# Antibody Fv variants against a bacterial DUF2442 domain-containing protein

Target, a bacterial DUF2442 domain-containing protein: MNPRVVEAVCHDNLTISLTFSNGERRKFDVRPYLQYPVYTPLASVPYFLQGKASHGTVEWPNEEDFCPDTLYLESVPDMNSPLGNAA

Starting Fv, numbered sequentially along each chain: VH: QVQLVQSGAEVKKPGASVKVSCKASGYTFTRGFTSWVRQAPGQGLEWMGVIDPRGKVYYAQKLQGRVTMTTDTSTSTAYMELRSLRSDDTAVYYCARHTHGFRIVWGQGTTVTVSS VL: DIQMTQSPSSLSASVGDRVTITCRASEDIRILLSWYQQKPGKAPKLLIYAADSLQTGVPSRFSGSGSGTDFTLTISSLQPEDFATYYCQQPSGTRTFGQGTKLEIK

This is the structural model for those sequences.
Amino acid sequence: MNPRVVEAVCHDNLTISLTFSNGERRKFDVRPYLQYPVYTPLASVPYFLQGKASHGTVEWPNEEDFCPDTLYLESVPDMNSPLGNAA
Amino acid sequence: QVQLVQSGAEVKKPGASVKVSCKASGYTFTRGFTSWVRQAPGQGLEWMGVIDPRGKVYYAQKLQGRVTMTTDTSTSTAYMELRSLRSDDTAVYYCARHTHGFRIVWGQGTTVTVSS
Amino acid sequence: DIQMTQSPSSLSASVGDRVTITCRASEDIRILLSWYQQKPGKAPKLLIYAADSLQTGVPSRFSGSGSGTDFTLTISSLQPEDFATYYCQQPSGTRTFGQGTKLEIK
């Protein structure tokens, strides 16, 4: 079972800094997913910035979310994190 | 390498249903989105819907009530069923799947002909 | 519904040419615009997403630009394998494609 999101910070450039349950810090880009109608509201930066960690994923006010496995498997290591530097 | 192999061509009468399969080889659906797109003869592309890795579905508004999209993770197969067929449903039906690294793989297409 | 209008409907060009195809949305769609390539008898291929982001594996001679209602796909130096039909697509709401631009060899 892949780690789950415990912290999330959404950024103006449509990326999310994620902290996972195993301590990993990763960055996720939502722009490729804007091709799916469910995610098109996230193209609005004021709305996107309202995303928060919830139930092992990231959720927005109108109940948009991502599959938790997508967030882990399709994110990249955050090179500024202690875990990324230890590698 | 992931390949998507779709079921064979279908000829149907108005009012019938069709179920098109899309089997992924060499990889599971647990991490990808599956989209369905169709193209009527001589026409552009028309999006039909998408199913996410958890099985959540999002359908084109015009097809609401007539379409069902499902996946079977044990066989790595996605299905699209279109009911109450009309002659303007004649098209080539494509599945597409996002894989690791946001790579997109397409099936070869399934021709569905609806004629009385 | 959001209507997508492509221009031109067809275009003849030579290998090495710079080619520009445009797409206009009937209302503001921000950056929500994709470009697809399709060859006869083949499935479509995504080239550009989010107006200007190049899909993995697509050659750098392809580029997209625009926001709001006016969008452009550019091929900087046309290659023999680029002769195809190109579609723009907005993914919001009803998810509509443009009618296509057929790019033919001169």

All structures and changes in binding described here are a computational model's predictions, not measurements.

## The light-chain loops and heavy CDR-H3

Light S53→D, in CDR-L2, is predicted to bind more weakly than the starting design. The serine forms a hydrogen bond with target R31, whereas the aspartate variant cannot be placed on the target with confidence. An acid beside an arginine might be expected to form a salt bridge, but that requires suitable geometry and carries a cost in shedding water. Without a reliable structure, the cause stays open, and the starting design remains the incumbent.

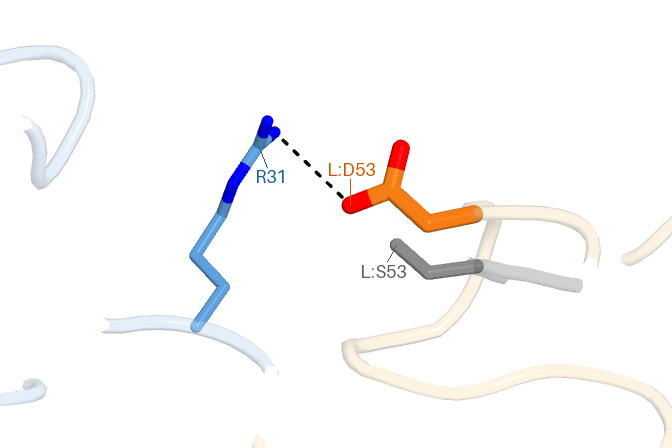
Light S53→D beside target R31, with the old side chain in gray, the new one in orange and the target residue in blue. Here and below, any dashes link polar atoms that lie close in one sampled model; the text counts only contacts that most of the models share.

Light L32→F, in CDR-L1, is far inferior by the score. The leucine rests against target L34, T40 and A43, and with phenylalanine the modelled complex becomes uncertain. Both side chains are hydrophobic, so shape is the likelier problem: a rigid ring may not fit the space that a branched leucine fills. L32 stays.

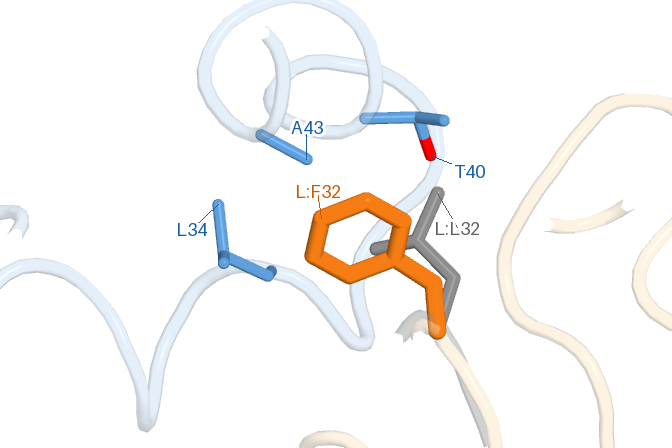
Light L32→F with target L34, T40 and A43.

With light P91→Y, in CDR-L3, the Fv is predicted to bind more tightly, and this variant becomes the incumbent. The proline touches target Q35 and T40, while the tyrosine lies against target L34 and Q35. Its broad ring plausibly covers this helical surface better.

The heavy chain's contacts shift too. Heavy F33 gains target V38, and heavy V50 and Y58 both gain target P37. Meanwhile heavy R31 leaves target L73, heavy F33 leaves target Y33, and heavy P53 leaves target C67. Part of the benefit may therefore come from a reseating of the whole Fv.

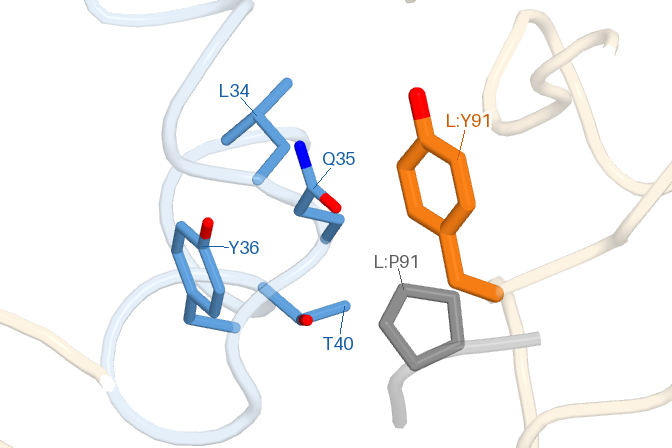
Light P91→Y with target L34, Q35, Y36 and T40.

Heavy H98→R, in CDR-H3, makes the Fv much less likely to bind, by the model. The histidine sits against target Y33 and Y36 and hydrogen-bonds to the latter. The arginine variant yields no dependable binding geometry. A compact ring that can both stack and hydrogen-bond seems to suit these tyrosines, where a longer, positively charged side chain may be hard to bury. The incumbent keeps H98.

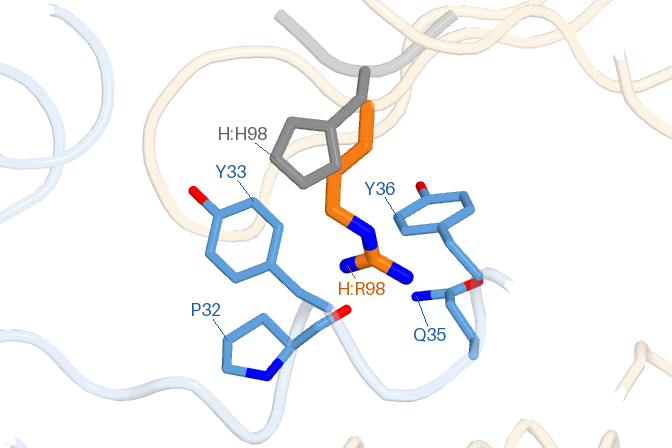
Heavy H98→R, laid onto the incumbent's pose, with target P32, Y33, Q35 and Y36.

The CDR-L1 mutation light I31→F is superior by the score and is carried forward. The isoleucine only grazes target L14 and R31. The phenylalanine settles against target L14, L34 and A43, a nonpolar patch where a strand meets helical residues. Burying that patch probably outweighs the accompanying loss of contact between light A50 and target R31. The ring that is disfavored at light position 32 is thus favored one residue away, where there appears to be space to fill.

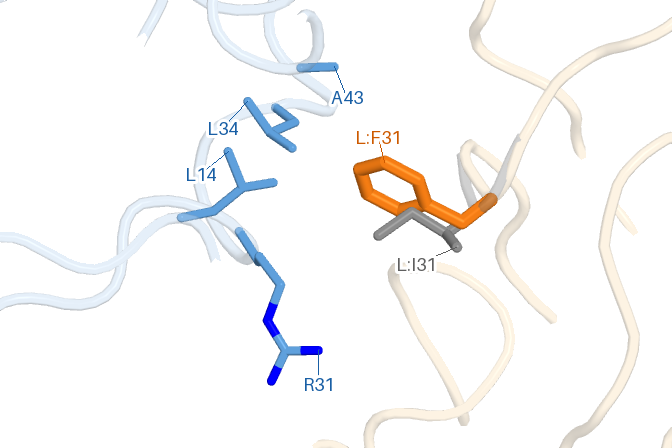
Light I31→F with target L14, R31, L34 and A43.

## Heavy-chain aromatics along target P32 to Y39

Heavy F102→L, in CDR-H3, leaves the score essentially unchanged. The phenylalanine contacts target P32, Y33 and E74. The leucine still covers target P32 and Y33 and makes a backbone hydrogen bond to target E74, while heavy V50 picks up target Y36. Hydrophobic bulk seems sufficient here, with no clear need for a ring. As the variant offers no advantage, F102 is retained.

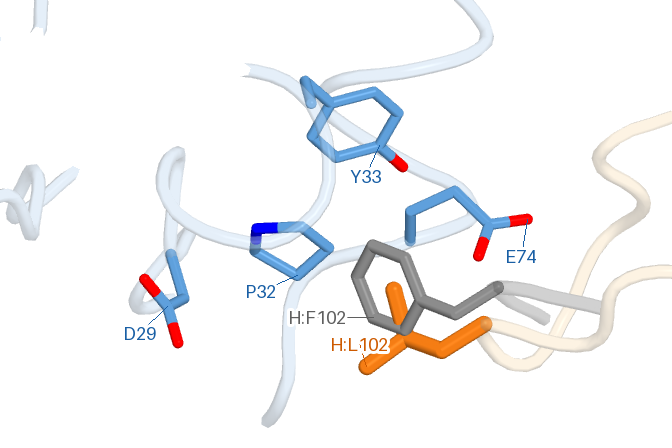
Heavy F102→L with target D29, P32, Y33 and E74.

Predicted binding is much weaker with heavy F33→E, in CDR-H1. The phenylalanine spans target Y36, V38 and Y39, of which the glutamate reaches only Y36. Heavy Y58 also loses target V38 and heavy H98 loses target Y33, although light S34 gains a hydrogen bond to target Q35. The likely explanation is that the mutation strips away nonpolar packing and puts a carboxylate against a largely hydrophobic surface. The incumbent stands.

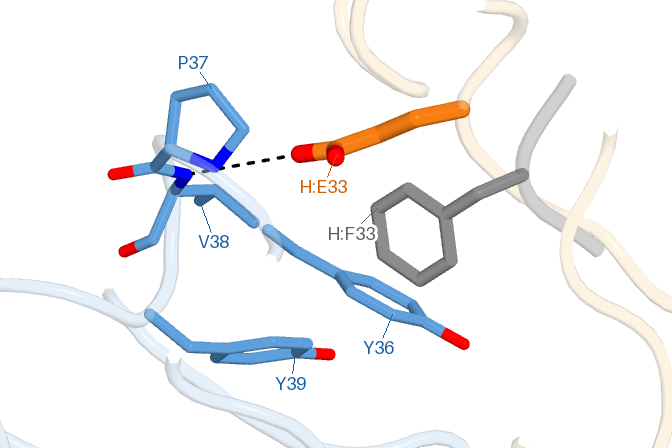
Heavy F33→E with target Y36, P37, V38 and Y39.

Heavy Y58→M, in CDR-H2, is far inferior to the incumbent by the score. The tyrosine covers both target P37 and V38, but the methionine holds only P37, and heavy H98 again loses target Y33. Aromatic rings pack well against proline, and a narrow, flexible side chain apparently cannot replace that flat surface, even though it is hydrophobic. Y58 stays.

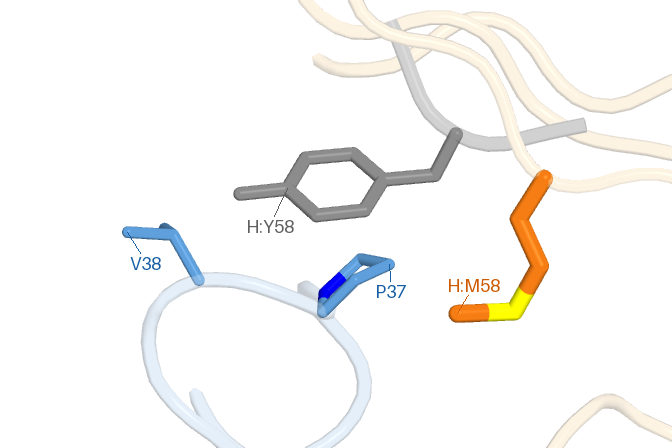
Heavy Y58→M with target P37 and V38.

## CDR-L1 and CDR-L3 around target L34

By the model, light Y91→R is much less likely to bind. The tyrosine lies against target L34 and Q35, and with arginine in its place the model finds no arrangement it can trust. Arginine is also large, so size alone is unlikely to explain why tyrosine improves on proline. The position seems to favor an uncharged ring, and Y91 is kept.

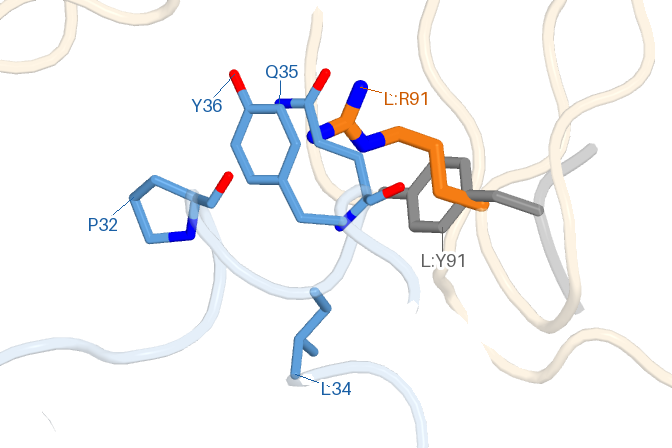
Light Y91→R, laid onto the incumbent's pose, with target P32, L34, Q35 and Y36.

Light F31→W is predicted to bind far more weakly than the incumbent. The tryptophan touches the same target residues as the phenylalanine, L14, L34 and A43, and light Y36 even gains a hydrogen bond to target Q35. These contacts do not explain the drop. The larger indole may fit with strain, or leave its polar NH without a partner. The variant is set aside.

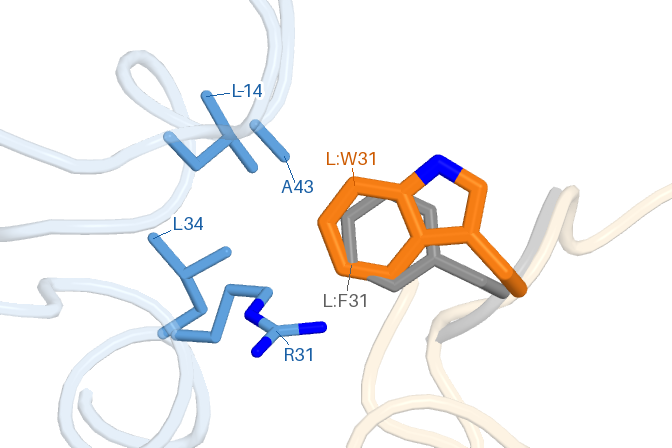
Light F31→W with target L14, R31, L34 and A43.

At the same position, light F31→L is markedly inferior by the score. The leucine keeps target L14 but exchanges target L34 and A43 for target R31, much like the original isoleucine. Light A50 regains target R31, and heavy H98 loses target Y33. Together, the variants suggest a close requirement for size and shape, in which isoleucine and leucine fall short of the patch and tryptophan may overfill it. F31 remains.

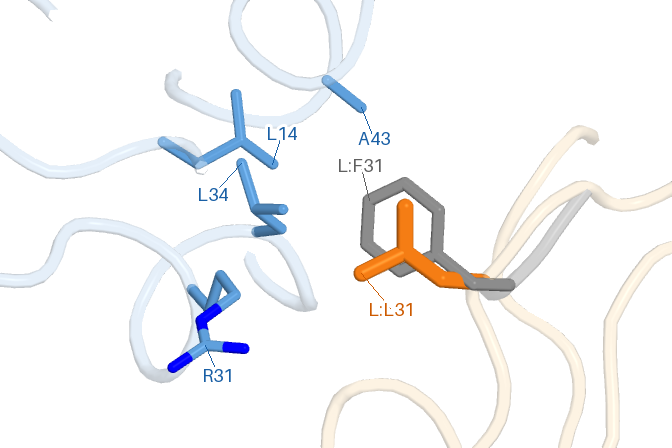
Light F31→L with target L14, R31, L34 and A43.

Light S92→P, in CDR-L3, lowers the model's likelihood of binding. The serine just brushes target T40, and the proline has no persistent contact with the target, though heavy H98 gains target P32. So little direct contact is lost that an indirect cause seems likelier. Proline restricts the backbone and removes its NH, which could disturb the loop next to light Y91. The incumbent keeps S92.

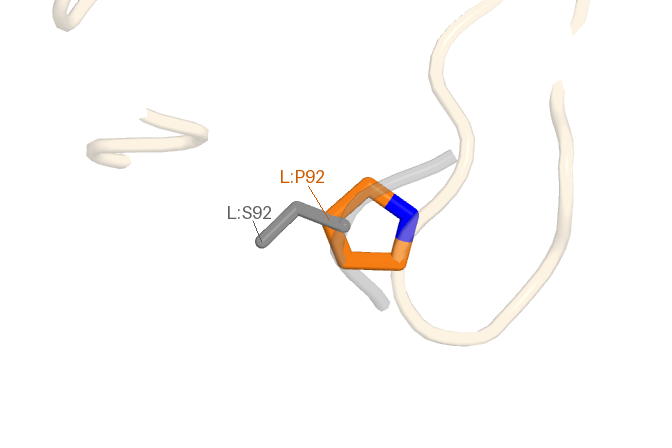
Light S92→P, with no target residue near enough to be drawn.

## Heavy-chain loops facing target D65 to E74

Heavy F29→Y, in CDR-H1, gives tighter predicted binding and becomes the incumbent. The phenylalanine makes no lasting contact with the target, whereas the tyrosine rests against L73 in a target helix. The mutation adds only a hydroxyl, and no hydrogen bond to the target appears. The more polar ring may prefer a partly exposed position that brings it against the leucine.

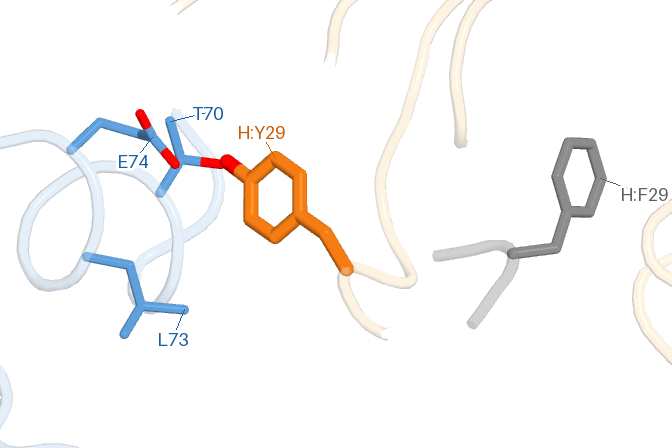
Heavy F29→Y, with the previous binder laid onto the new pose, beside target T70, L73 and E74.

The CDR-H2 variant heavy P53→Y is about as likely to bind as the incumbent, by the model. The proline no longer engages the target consistently. The tyrosine contacts target F66 and C67 and hydrogen-bonds to target D65 and the backbone of target C67, while heavy W47 gains target P37. It is unclear why these additions bring no benefit, although the cost of desolvating polar groups or losing proline's rigidity could offset them. P53 is retained.

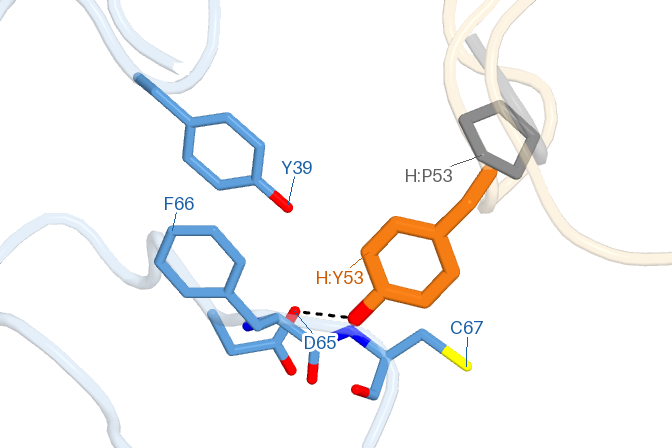
Heavy P53→Y with target Y39, D65, F66 and C67.

Heavy G101→Y, in CDR-H3, is inferior by the score. Both residues form a backbone hydrogen bond to target E74, but the ring adds no contact, and neighboring heavy H100 loses its own hydrogen bond to that glutamate. Glycine may allow a loop shape that presents both groups to target E74, so that added bulk only disrupts it. G101 stays.

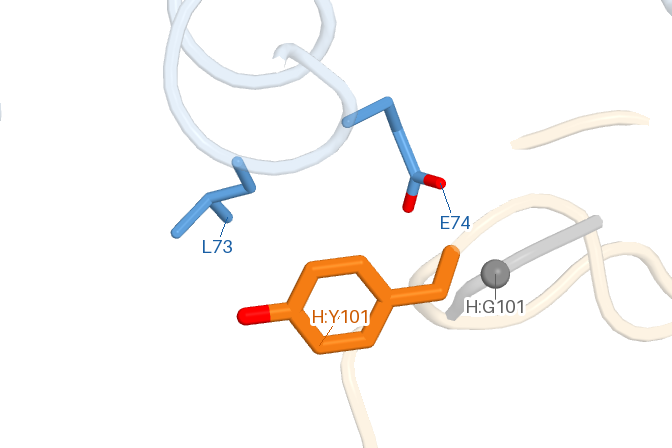
Heavy G101→Y with target L73 and E74.

## Residues facing target Q35 to T40

Light R95→P, in CDR-L3, weakens predicted binding. The arginine hydrogen-bonds to the backbone of target Q35 and to target T40, and lies along target P37. The proline keeps none of these contacts, and across the interface heavy Y29 loses target L73. Proline lacks both the reach and the hydrogen-bond donors of arginine, which probably accounts for the result. The incumbent is unchanged.

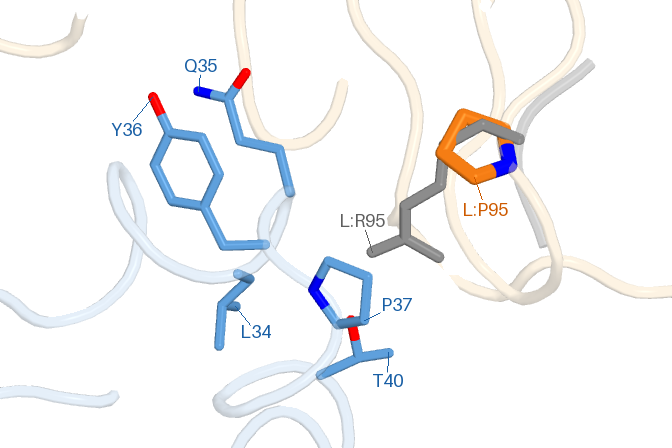
Light R95→P with target L34, Q35, Y36, P37 and T40.

Light R95→T is also predicted to bind more weakly. The threonine makes no stable contact with target Q35, P37 or T40, and heavy H100 loses its hydrogen bond to target E74. Threonine can donate a hydrogen bond and lacks proline's backbone constraint, so the shared problem appears to be the loss of arginine's long side chain. R95 is kept.

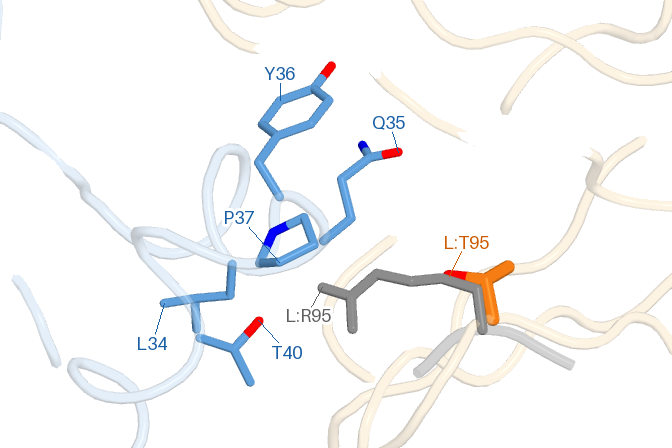
Light R95→T with target L34, Q35, Y36, P37 and T40.

With heavy S35→A, in CDR-H1, the Fv is less likely to bind, by the model. The serine makes only marginal contact with target Y36, the alanine makes none that persists, and heavy H98 loses target Y33. The serine hydroxyl may help position nearby binder side chains, though the contacts do not establish this. S35 stays.

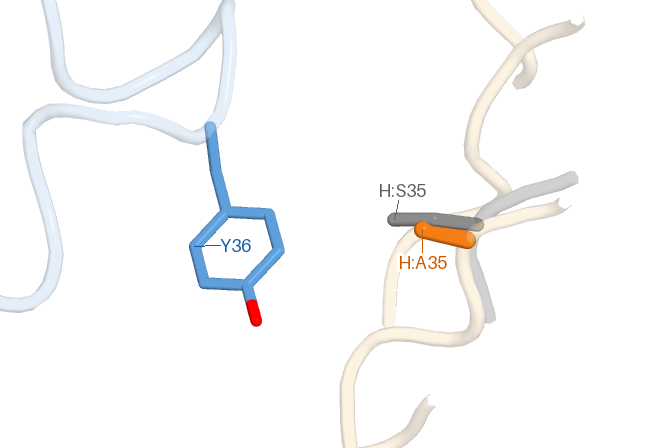
Heavy S35→A with target Y36.

## The resulting complex

The best design carries heavy F29→Y / light I31→F / light P91→Y. It is far superior to the starting Fv by the score, and its interface is modelled with confidence.

Final Fv: VH: QVQLVQSGAEVKKPGASVKVSCKASGYTYTRGFTSWVRQAPGQGLEWMGVIDPRGKVYYAQKLQGRVTMTTDTSTSTAYMELRSLRSDDTAVYYCARHTHGFRIVWGQGTTVTVSS VL: DIQMTQSPSSLSASVGDRVTITCRASEDIRFLLSWYQQKPGKAPKLLIYAADSLQTGVPSRFSGSGSGTDFTLTISSLQPEDFATYYCQQYSGTRTFGQGTKLEIK

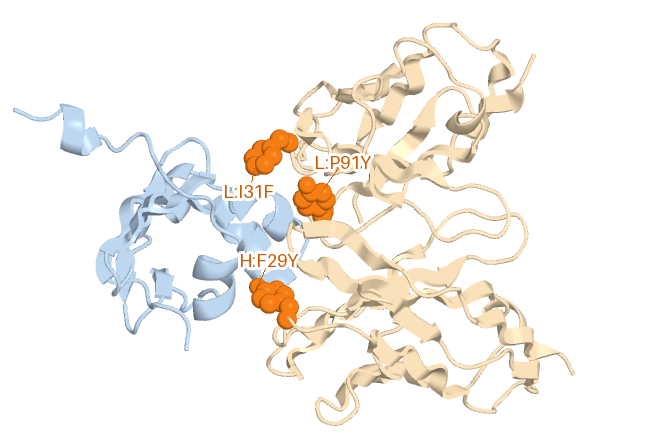
The final complex, with the target in pale blue, the binder in pale orange and the side chains that differ from the start as orange spheres.

## What the target wants from a binder

The predictions favor closely fitted, uncharged side chains along target P32 to Y39 and the adjoining patch of target L14, L34 and A43. On the light chain, that means phenylalanine at 31, leucine at 32 and tyrosine at 91. On the heavy chain, F33 and Y58 supply rings over target Y36 to Y39, H98 pairs packing with a hydrogen bond to target Y36, and position 102 accepts phenylalanine or leucine. Farther out, heavy Y29 is favored against target L73.

Polar contacts complete the modelled interface. Light R95 supplies a long hydrogen-bond donor for target Q35 and T40, light S53 a neutral partner for target R31, and heavy H100 and G101 hydrogen bonds to target E74. Heavy R54 forms a salt bridge with target D65, though its contribution is untested.

The predictions disfavor the charged replacements tried at heavy 33 and 98 and light 53 and 91, as well as oversized rings at light 31 and 32. They also disfavor replacing the rings at light 31 or heavy 58 with leucine or methionine, respectively, and shortening light R95. Small residues with little side-chain contact, namely heavy S35, heavy G101 and light S92, fare better than the substitutes tried. Extra contacts alone, as with tyrosine at heavy 53, do not ensure tighter predicted binding.